# Mutating a minibinder against an NADPH-dependent FMN reductase

The target is an NADPH-dependent FMN reductase from Bacillales.

Target sequence: MKKIVIITGTPTKPSRLHGVVSYVSQQIHQQGVKVHHIDVVDIPAKDLLHANWNSEVIKSANRQIADANAVIIATPIYKASYTGILKAFLDLIPEKGLENKVLFPIVMGGTKAHLLMMEYALKPVLSVLGANYIEAGVFIHDSEARWTEDGKVTIDSEVNTRLTASVEKLCKMIMK

Starting minibinder: GFLSSEENDAEYRELIRRIREMIQLLKDNGRDPEEIEILEEVEEEWRQKLADGEPLDENADDIRYLLGLMRARLDRALRQ

Predicted starting complex, target first:
């Protein structure tokens, strides 16, 4: 069975980006593909900040990535870039750890130009890790995902349509 | 920091001018149609904000940085 890992790079939980990731996860399951979640905020901070390669949490995360056919990287924009906590985790992915995987960014930010900025900020890091298929991804404006009164996240229907289409395309790519 | 209304509008006009310049450079060199589309959307959004008297967009510094990166990338590509 094909598998997608979703790496979520937000340093806070809950977040509107987690709501987006939950929707994406549901769409992937509907395609008959396994999903594994790596929430960087759940990784012990000392493991990330001190580069503890040997921690069981880090080793388990890297085994899941190694088994995946695609990796979705979901991140908010901090300072024109992806988050520092995400970079700390990416530093612990072994050499060639993204080889032969389809990479798919999901970016939440304040301007569509932030997705373009990932060409300069994120793609070089993924390429050094061996990624050779990096999709353009999906941009989600901060205003397009909102908290409901019951603490859940509602996503604009147009965004849901784009996410569903992107997931369907990604799943078709890894099935081939 | 806070800008006067006149300073705010001058900043918007300068950034919009730089966006238009980058769009034209990309078009003139037949490159990066997806980047052009994104910049056109930002330009239109900021023109509307200027017309509406809104404060300078929070992403102004990010856009200045991006335009510099895009210029450097384009200059490198054209030297080949």
């Amino acid at each position: 069975m094909k598998k997608i890992v979703i790496i979520t790079g937000t340093p806070t939980k809950p977040s509107r980006l987690h709501g987006v990731v939950s929707y994406v996860s549901q769409q992937i399951h509907q395609q008959g593909v396994k999903v594994h979640h790596i929430d960087v905020v759940d990784i012990p901070a000392k493991d990330l900040l001190h580069a503890n390669w040997n921690s069981e949490v880090i080793k388990s995360a890297n085994r899941q990535i190694a088994d995946a056919n695609a990796v979705i990287i979901a991140t908010p924009i901090y300072k024109a870039s992806y988050t520092g906590i995400l970079k700390a985790f990416l530093d612990l992915i072994p050499e060639k750890g993204l080889e032969n995987k389809v990479l798919f960014p999901i970016v939440m930010g304040g301007t569509k130009a932030h997705l373009l900025m990932m060409e300069y900020a994120l793609k070089p890091v993924l390429s050094v890790l061996g990624a050779n298929y990096i999709e353009a991804g999906v941009f989600i404006h901060d205003s397009e995902a909102r908290w409901t009164e019951d603490g859940k996240v509602t996503i604009d229907s147009e965004v849901n349509t784009r996410l569903t289409a992107s997931v369907e395309k990604l799943c078709k790519m890894i099935m081939k | 920091g806070f800008l006067s209304s006149e300073e705010n509008d001058a900043e918007y006009r300068e950034l919009i001018r730089r966006i238009r310049e980058m769009i034209q450079l990309l078009k003139d060199n037949g490159r990066d149609p997806e980047e052009i589309e994104i910049l056109e959307e930002v330009e239109e959004e900021w023109r509307q904000k200027l017309a509406d008297g809104e404060p300078l967009d929070e992403n102004a510094d990010d856009i200045r940085y991006l335009l510099g990166l895009m210029r450097a990338r384009l200059d490198r590509a054209l030297r080949q």

All structures and binding outcomes described here come from computational prediction, and none has been measured.

## Variant 1: N59D and L66S

Together, N59D and L66S are expected to weaken the complex greatly, so the starting design remains the template, the best design so far. On the binder's third helix, Asn59 hydrogen-bonds to the backbone of target Gly110, while Leu66 rests against target Leu116, Met117 and Tyr120. The variant has no reliable bound structure. A small, polar serine probably covers that hydrophobic patch poorly, though either mutation could be responsible.

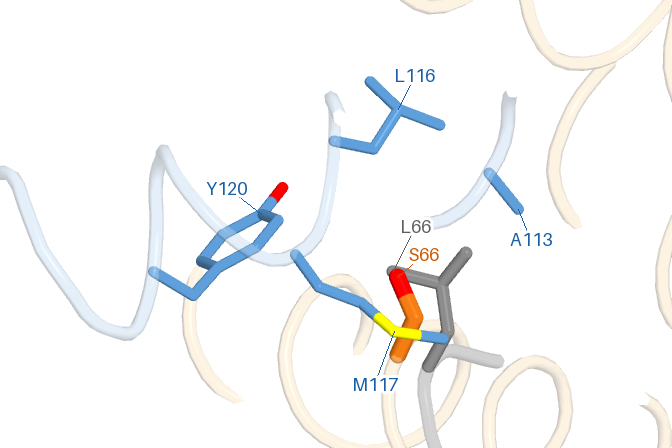
L66S beside target Ala113, Leu116, Met117 and Tyr120, with the old side chain in gray, the new one in orange and target residues in blue. Each close-up shows one of several predicted models, with close polar atoms joined by dashes; the description keeps to bonds found in a majority of the models.

## Variant 2: I38R

The predicted affinity of the I38R variant comes out far behind the template's. Ile38, on the binder's second helix, lies against target Lys112 and Ala113, and with arginine there the model cannot place the binder with confidence. A long, positively charged side chain may be unwelcome so near the lysine.

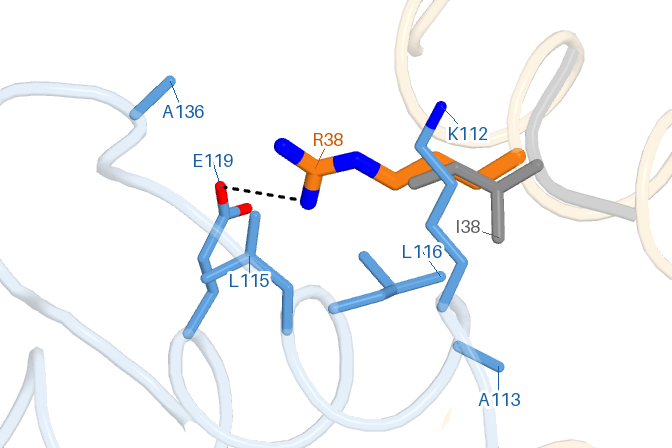
I38R with target Lys112, Ala113, Leu115 and Leu116.

## Variant 3: R73Y

R73Y yields a binder predicted to be about equivalent to the template, which stays in place. On the third helix, binder Arg73 both touches and hydrogen-bonds to target Tyr120. Tyrosine keeps the packing but loses the bond, while binder Glu35 picks up a hydrogen bond to Tyr120. The arginine's bond appears dispensable.

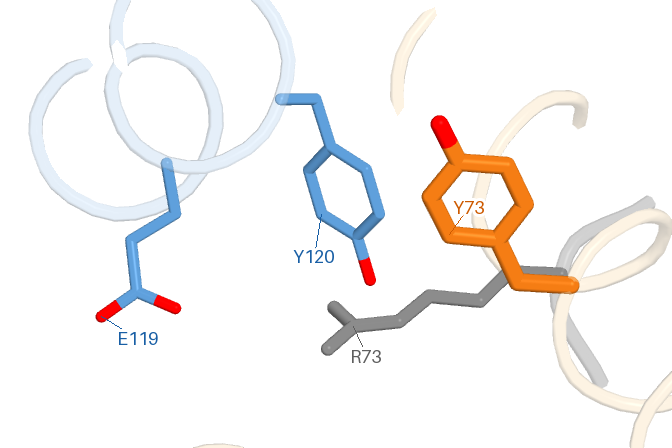
R73Y next to target Glu119 and Tyr120.

## Variant 4: N59G

In the N59G variant, predicted recognition of the target is poorer than in the template. Glycine gives up Asn59's hydrogen bond and its packing against target Gly110 and Thr111. New contacts from binder Leu39 and Val42 apparently do not compensate. Glycine also tends to destabilize helices, which may add to the cost.

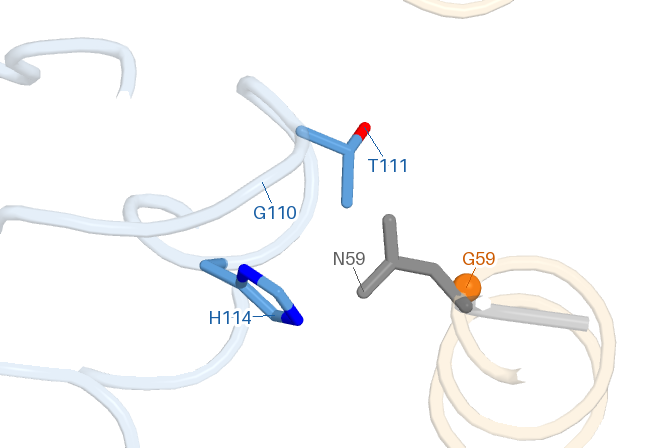
N59G near target Gly110, Thr111 and His114.

## Variant 5: E41D, N59E, D62T and I63L

The combination of E41D, N59E, D62T and I63L is expected to leave the complex about as strong as before, and is not kept. Binder Asp41 preserves the salt bridge to target Lys112, and Leu63, like the isoleucine, only grazes the target.

Binder Thr62 loses the aspartate's hydrogen bond to target His114 and its contact with Ala80. However, binder Glu59 now bonds to His114 in place of the Gly110 backbone. This handover may explain the even result.

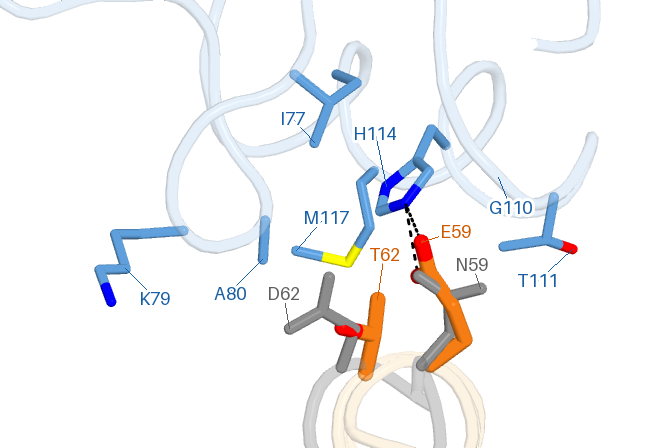
N59E and D62T among target residues including Ala80, Gly110, Thr111 and His114.

## Variant 6: M70I

The modelled affinity of the M70I variant comes out ahead, and it becomes the template. Both methionine and isoleucine at this third-helix position pack against target Leu116 and Tyr120. Nearby, binder Glu35 gains packing and a hydrogen bond with Tyr120, while Leu66 loses touch with that ring and Tyr65 with target Met117. The shorter, less flexible isoleucine may fit the patch more snugly, though the contacts alone do not settle it.

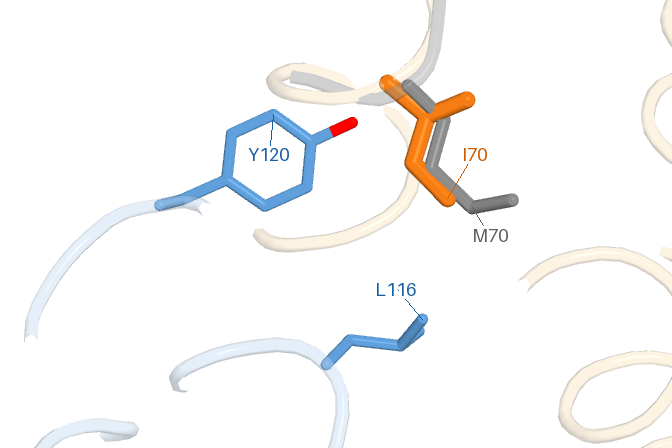
M70I against target Leu116 and Tyr120.

## Variant 7: E35I, E45T, N59M and Y65F

Applying E35I, E45T, N59M and Y65F yields a much looser binder in the prediction, with no dependable bound arrangement. In the template, binder Glu35, Glu45 and Asn59 hydrogen-bond to target Tyr120, Thr111 and Gly110 respectively, and Tyr65 touches target Ala80. Isoleucine and methionine side chains cannot replace such bonds, and threonine may be too short. Losing these polar links is a plausible cause, but no mutation can be singled out.

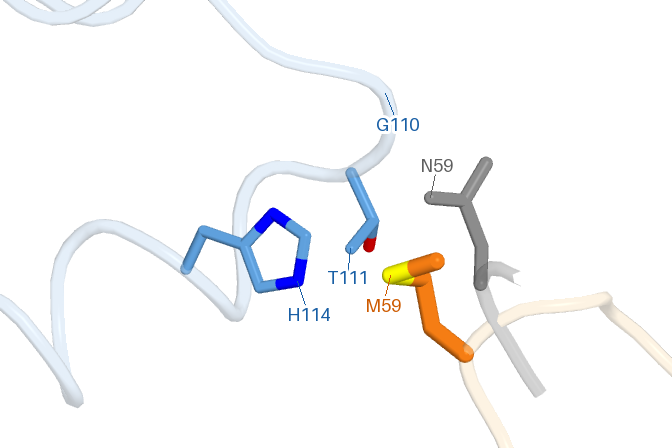
N59M beside target Gly110, Thr111 and His114.

## Variant 8: E35H

With E35H, computed recognition of the target is about equal to that of the template, which is retained. On the second helix, binder His35 reproduces the glutamate's contact with target Leu116 and its hydrogen bond to Tyr120, though not its packing on that ring. Elsewhere, binder Tyr65 and Leu66 regain contacts while Ile38 and Val42 lose some, consistent with an even trade.

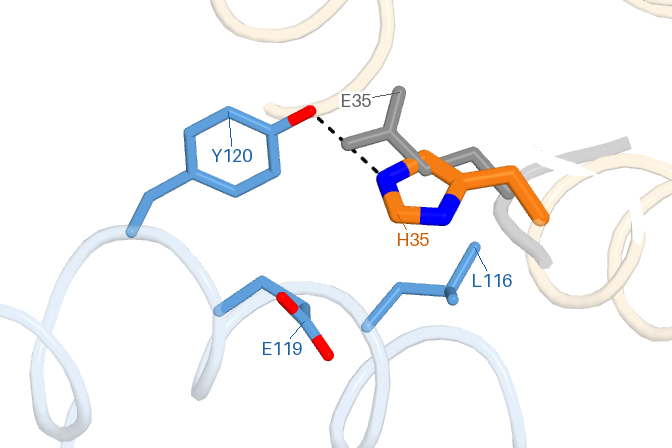
E35H with target Leu116, Glu119 and Tyr120.

## Variant 9: R20Q and I38Q

R20Q and I38Q together are expected to strengthen the complex, and both enter the template. Position 20, on the binder's first helix, has no lasting target contact before or after. Binder Ile38 had been touching target Lys112, Leu115 and Leu116, whereas Gln38 keeps only Leu116.

The rest of the second helix adjusts. Binder Glu41 loses its salt bridge to target Lys112, but Glu45 now packs against that lysine, Leu39 meets Leu116, and Trp46 hydrogen-bonds to Thr111. Neutral glutamine may allow a better seating where arginine did not, although its effect cannot be separated from that of R20Q.

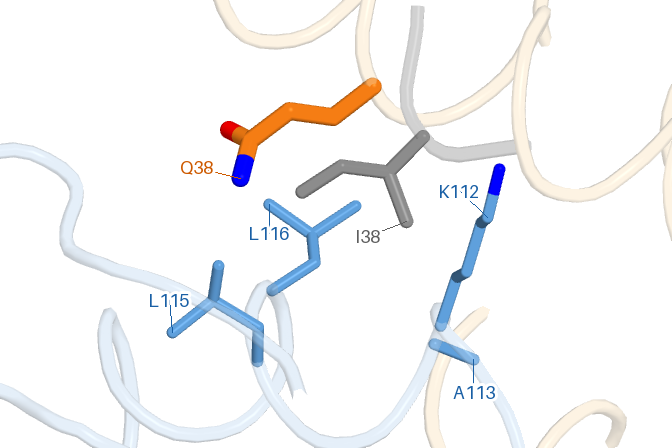
I38Q near target Lys112, Ala113, Leu115 and Leu116.

## Variant 10: E35H

Set against the updated template, the predicted affinity of the E35H variant comes out far behind. Binder His35 touches target Leu116 and hydrogen-bonds to Tyr120 just as Glu35 does, so the contacts do not explain the drop. The same mutation was neutral earlier, a warning that a result need not transfer between templates.

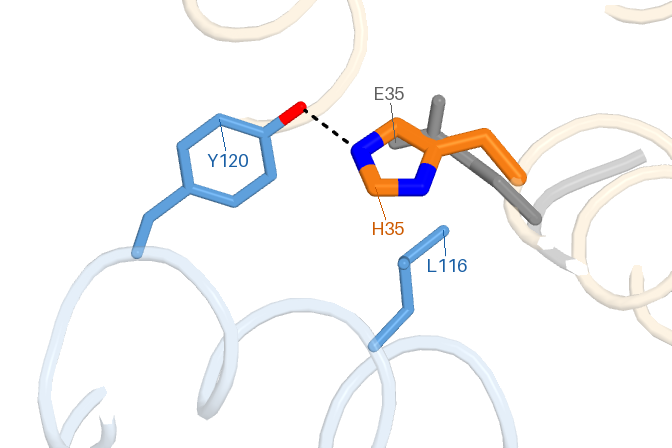
E35H beside target Leu116 and Tyr120.

## Variant 11: E34L

E34L yields a binder predicted to be far looser than the template. Glu34, on the binder's second helix, only brushes target Ala136, yet the leucine variant has no trustworthy bound structure. So slight a contact hardly accounts for this. Perhaps a charged side chain suits the interface rim better than a greasy one.

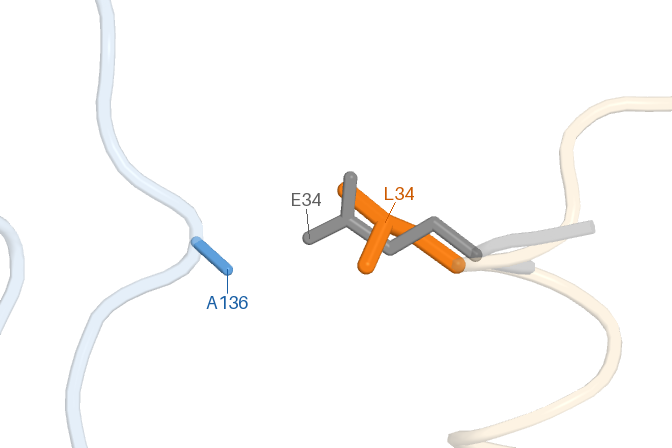
E34L near target Ala136, with the variant laid onto the earlier design's pose.

## Variant 12: M22T, Q38V, E44A and N59D

In the variant carrying M22T, Q38V, E44A and N59D, predicted recognition is much poorer than in the template. Binder positions 22 and 44 stay clear of the target. Val38 adds contact with target Lys112, and the salt bridge from binder Glu41 returns, but binder Trp46 loses its bond to target Thr111.

Binder Asp59 still touches target Gly110 and Thr111 but lacks the backbone hydrogen bond. Unlike asparagine, a charged aspartate cannot donate one, which may contribute to the decline.

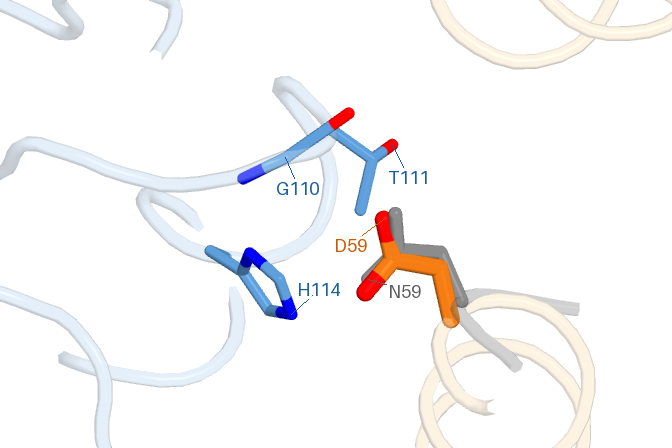
N59D with target Gly110, Thr111 and His114.

## Variant 13: E45Q, D62E, I63F and L69W

The set E45Q, D62E, I63F and L69W is expected to weaken the complex severely, and leaves the binder's placement uncertain. In the template, binder Glu45 hydrogen-bonds to target Thr111 and the Lys112 backbone, and Asp62 to target His114. Binder Ile63 skims target Thr111 and Ala113, and Leu69 leans on Tyr120. Removing the charge at 45 could disturb those bonds, and the larger side chains at 62, 63 and 69 could crowd the interface.

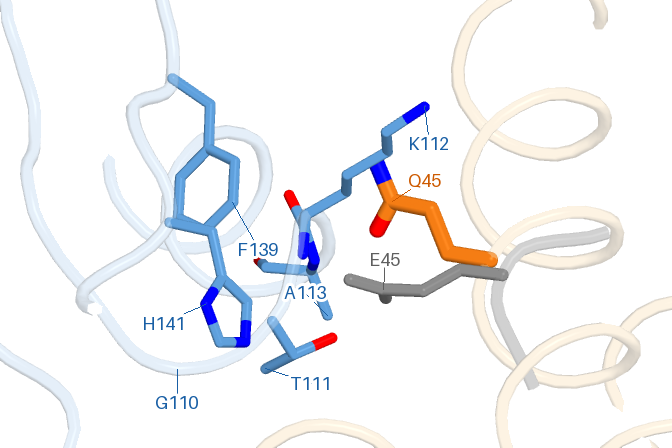
E45Q near target Gly110, Thr111, Lys112 and Ala113, with the variant laid onto the earlier design's pose.

## Variant 14: E45M and I63L

The computed affinity of the variant with E45M and I63L falls far behind, again without a credible bound structure. Methionine cannot make binder Glu45's hydrogen bonds to target Thr111 and Lys112. Because I63L is conservative and was tolerated in variant 5, E45M is the likelier cause, though it was not tested alone.

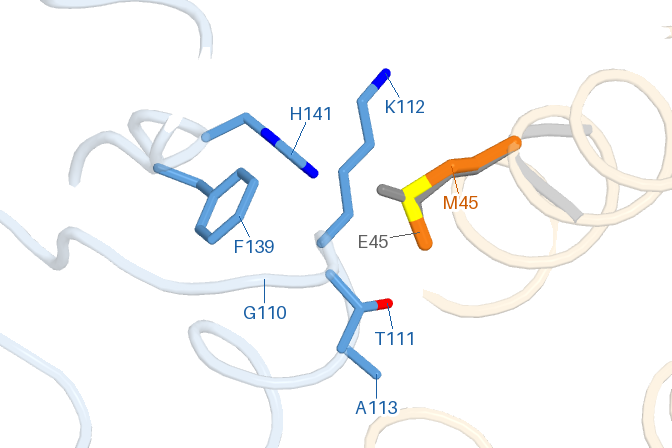
E45M near target Gly110, Thr111, Lys112 and Ala113, with the variant laid onto the earlier design's pose.

## Variant 15: E35H and I63V

E35H with I63V yields a binder predicted to be roughly equivalent to the template, so neither is adopted. Binder His35 keeps the contact with target Leu116 but makes no bond to Tyr120, and Val63 skims target Thr111 and Ala113 as isoleucine did. Nothing in these contacts shows why the pair fares better than E35H alone.

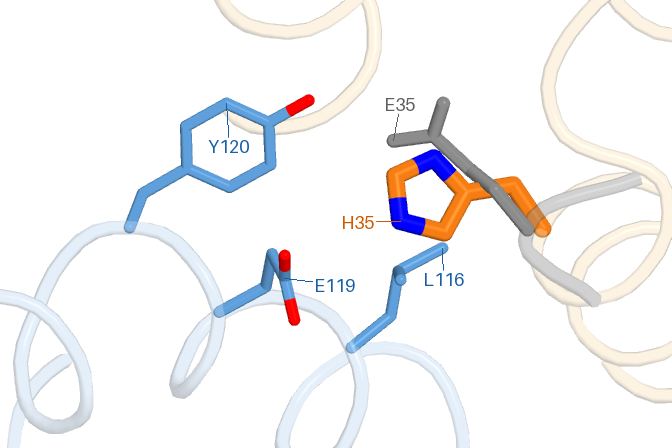
E35H alongside target Leu116, Glu119 and Tyr120.

## Variant 16: E41D

In the E41D variant, modelled recognition about matches that of the template, which is unchanged. Binder Glu41 has had only marginal contact with target Lys112 since variant 9, and the same is true of aspartate. Shortening this side chain while keeping its charge seems to matter little.

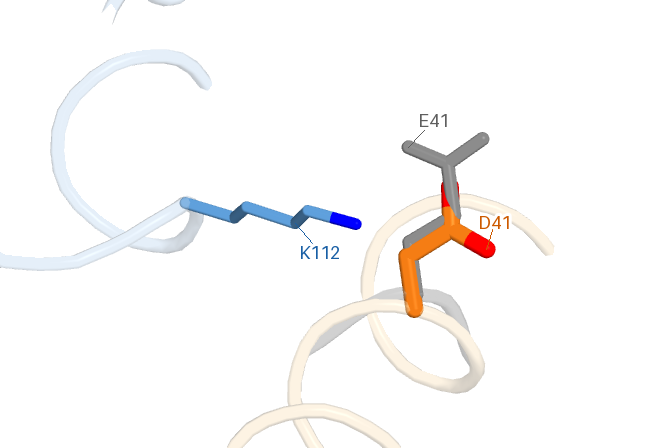
E41D near target Lys112.

## Variant 17: D32M, E35H, R47K and K49R

Together, D32M, E35H, R47K and K49R are expected to strengthen the complex, and all are carried forward. Binder position 32, in a loop, and position 47, on the second helix, make no steady target contact with either side chain.

Binder His35 keeps the glutamate's Leu116 contact and Tyr120 hydrogen bond, and adds packing against target Glu119 and Tyr120. Binder Arg49 reaches the backbone of target Gly110 with a hydrogen bond that lysine did not make. Arginine's longer reach may secure this end of the helix, but the gain belongs to the group, especially given the mixed history of E35H.

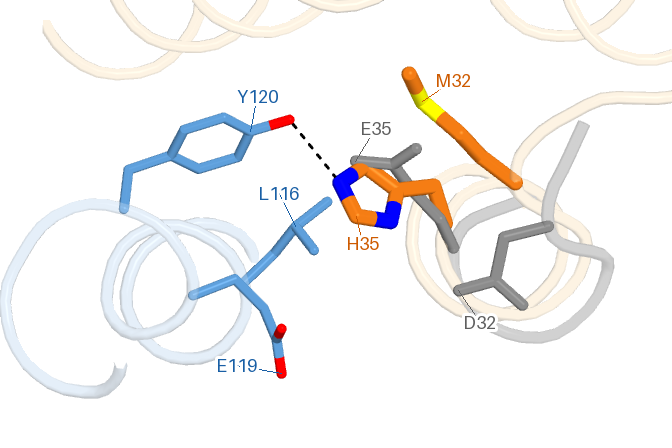
E35H and D32M, with target Leu116, Glu119 and Tyr120.

## What the predictions favor for this target

Variant 17 is the best design overall. It carries R20Q, D32M, E35H, I38Q, R47K, K49R and M70I, has a confidently modelled interface, and is predicted to bind far better than the starting design.

Final sequence: GFLSSEENDAEYRELIRRIQEMIQLLKDNGRMPEHIEQLEEVEEEWKQRLADGEPLDENADDIRYLLGLIRARLDRALRQ

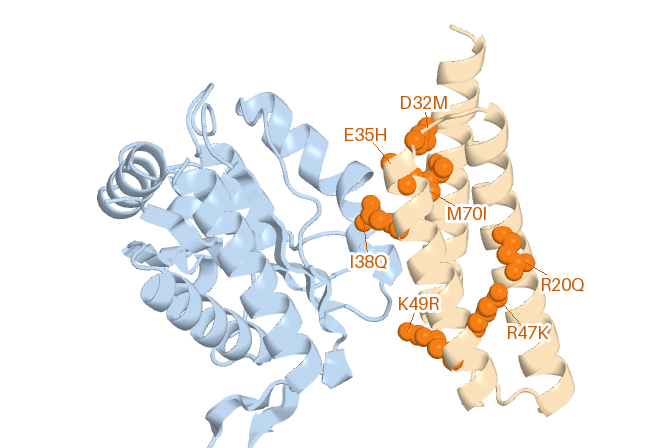
The final complex, with the target in pale blue, the binder in pale orange and side chains that differ from the start as orange spheres.

The predictions favor hydrophobic cover for target Ala113, Leu116, Met117 and Tyr120. Binder Leu66 spans this patch, supported by Leu39, Val42, Ile63, Tyr65, Leu69 and Ile70, with isoleucine preferred to methionine at 70. At its edge, binder position 35 suits a hydrogen-bonding partner for Tyr120, although histidine's value depends on the surrounding sequence. Position 38 accommodates neutral glutamine, and 73 accepts arginine or tyrosine.

Around the target's Gly110–Thr111 loop, the predictions favor hydrogen bonds from binder Glu45, Trp46, Arg49 and Asn59, with Asp62 engaging His114 nearby. The salt bridge from binder position 41 to target Lys112 appears optional.

The single changes to avoid are arginine at 38, leucine at 34 and glycine at 59. Replacing Glu45, putting aspartate or methionine at 59 or serine at 66, and adding aromatic bulk at 63 and 69 also look unfavorable, though that evidence comes only from combined mutations.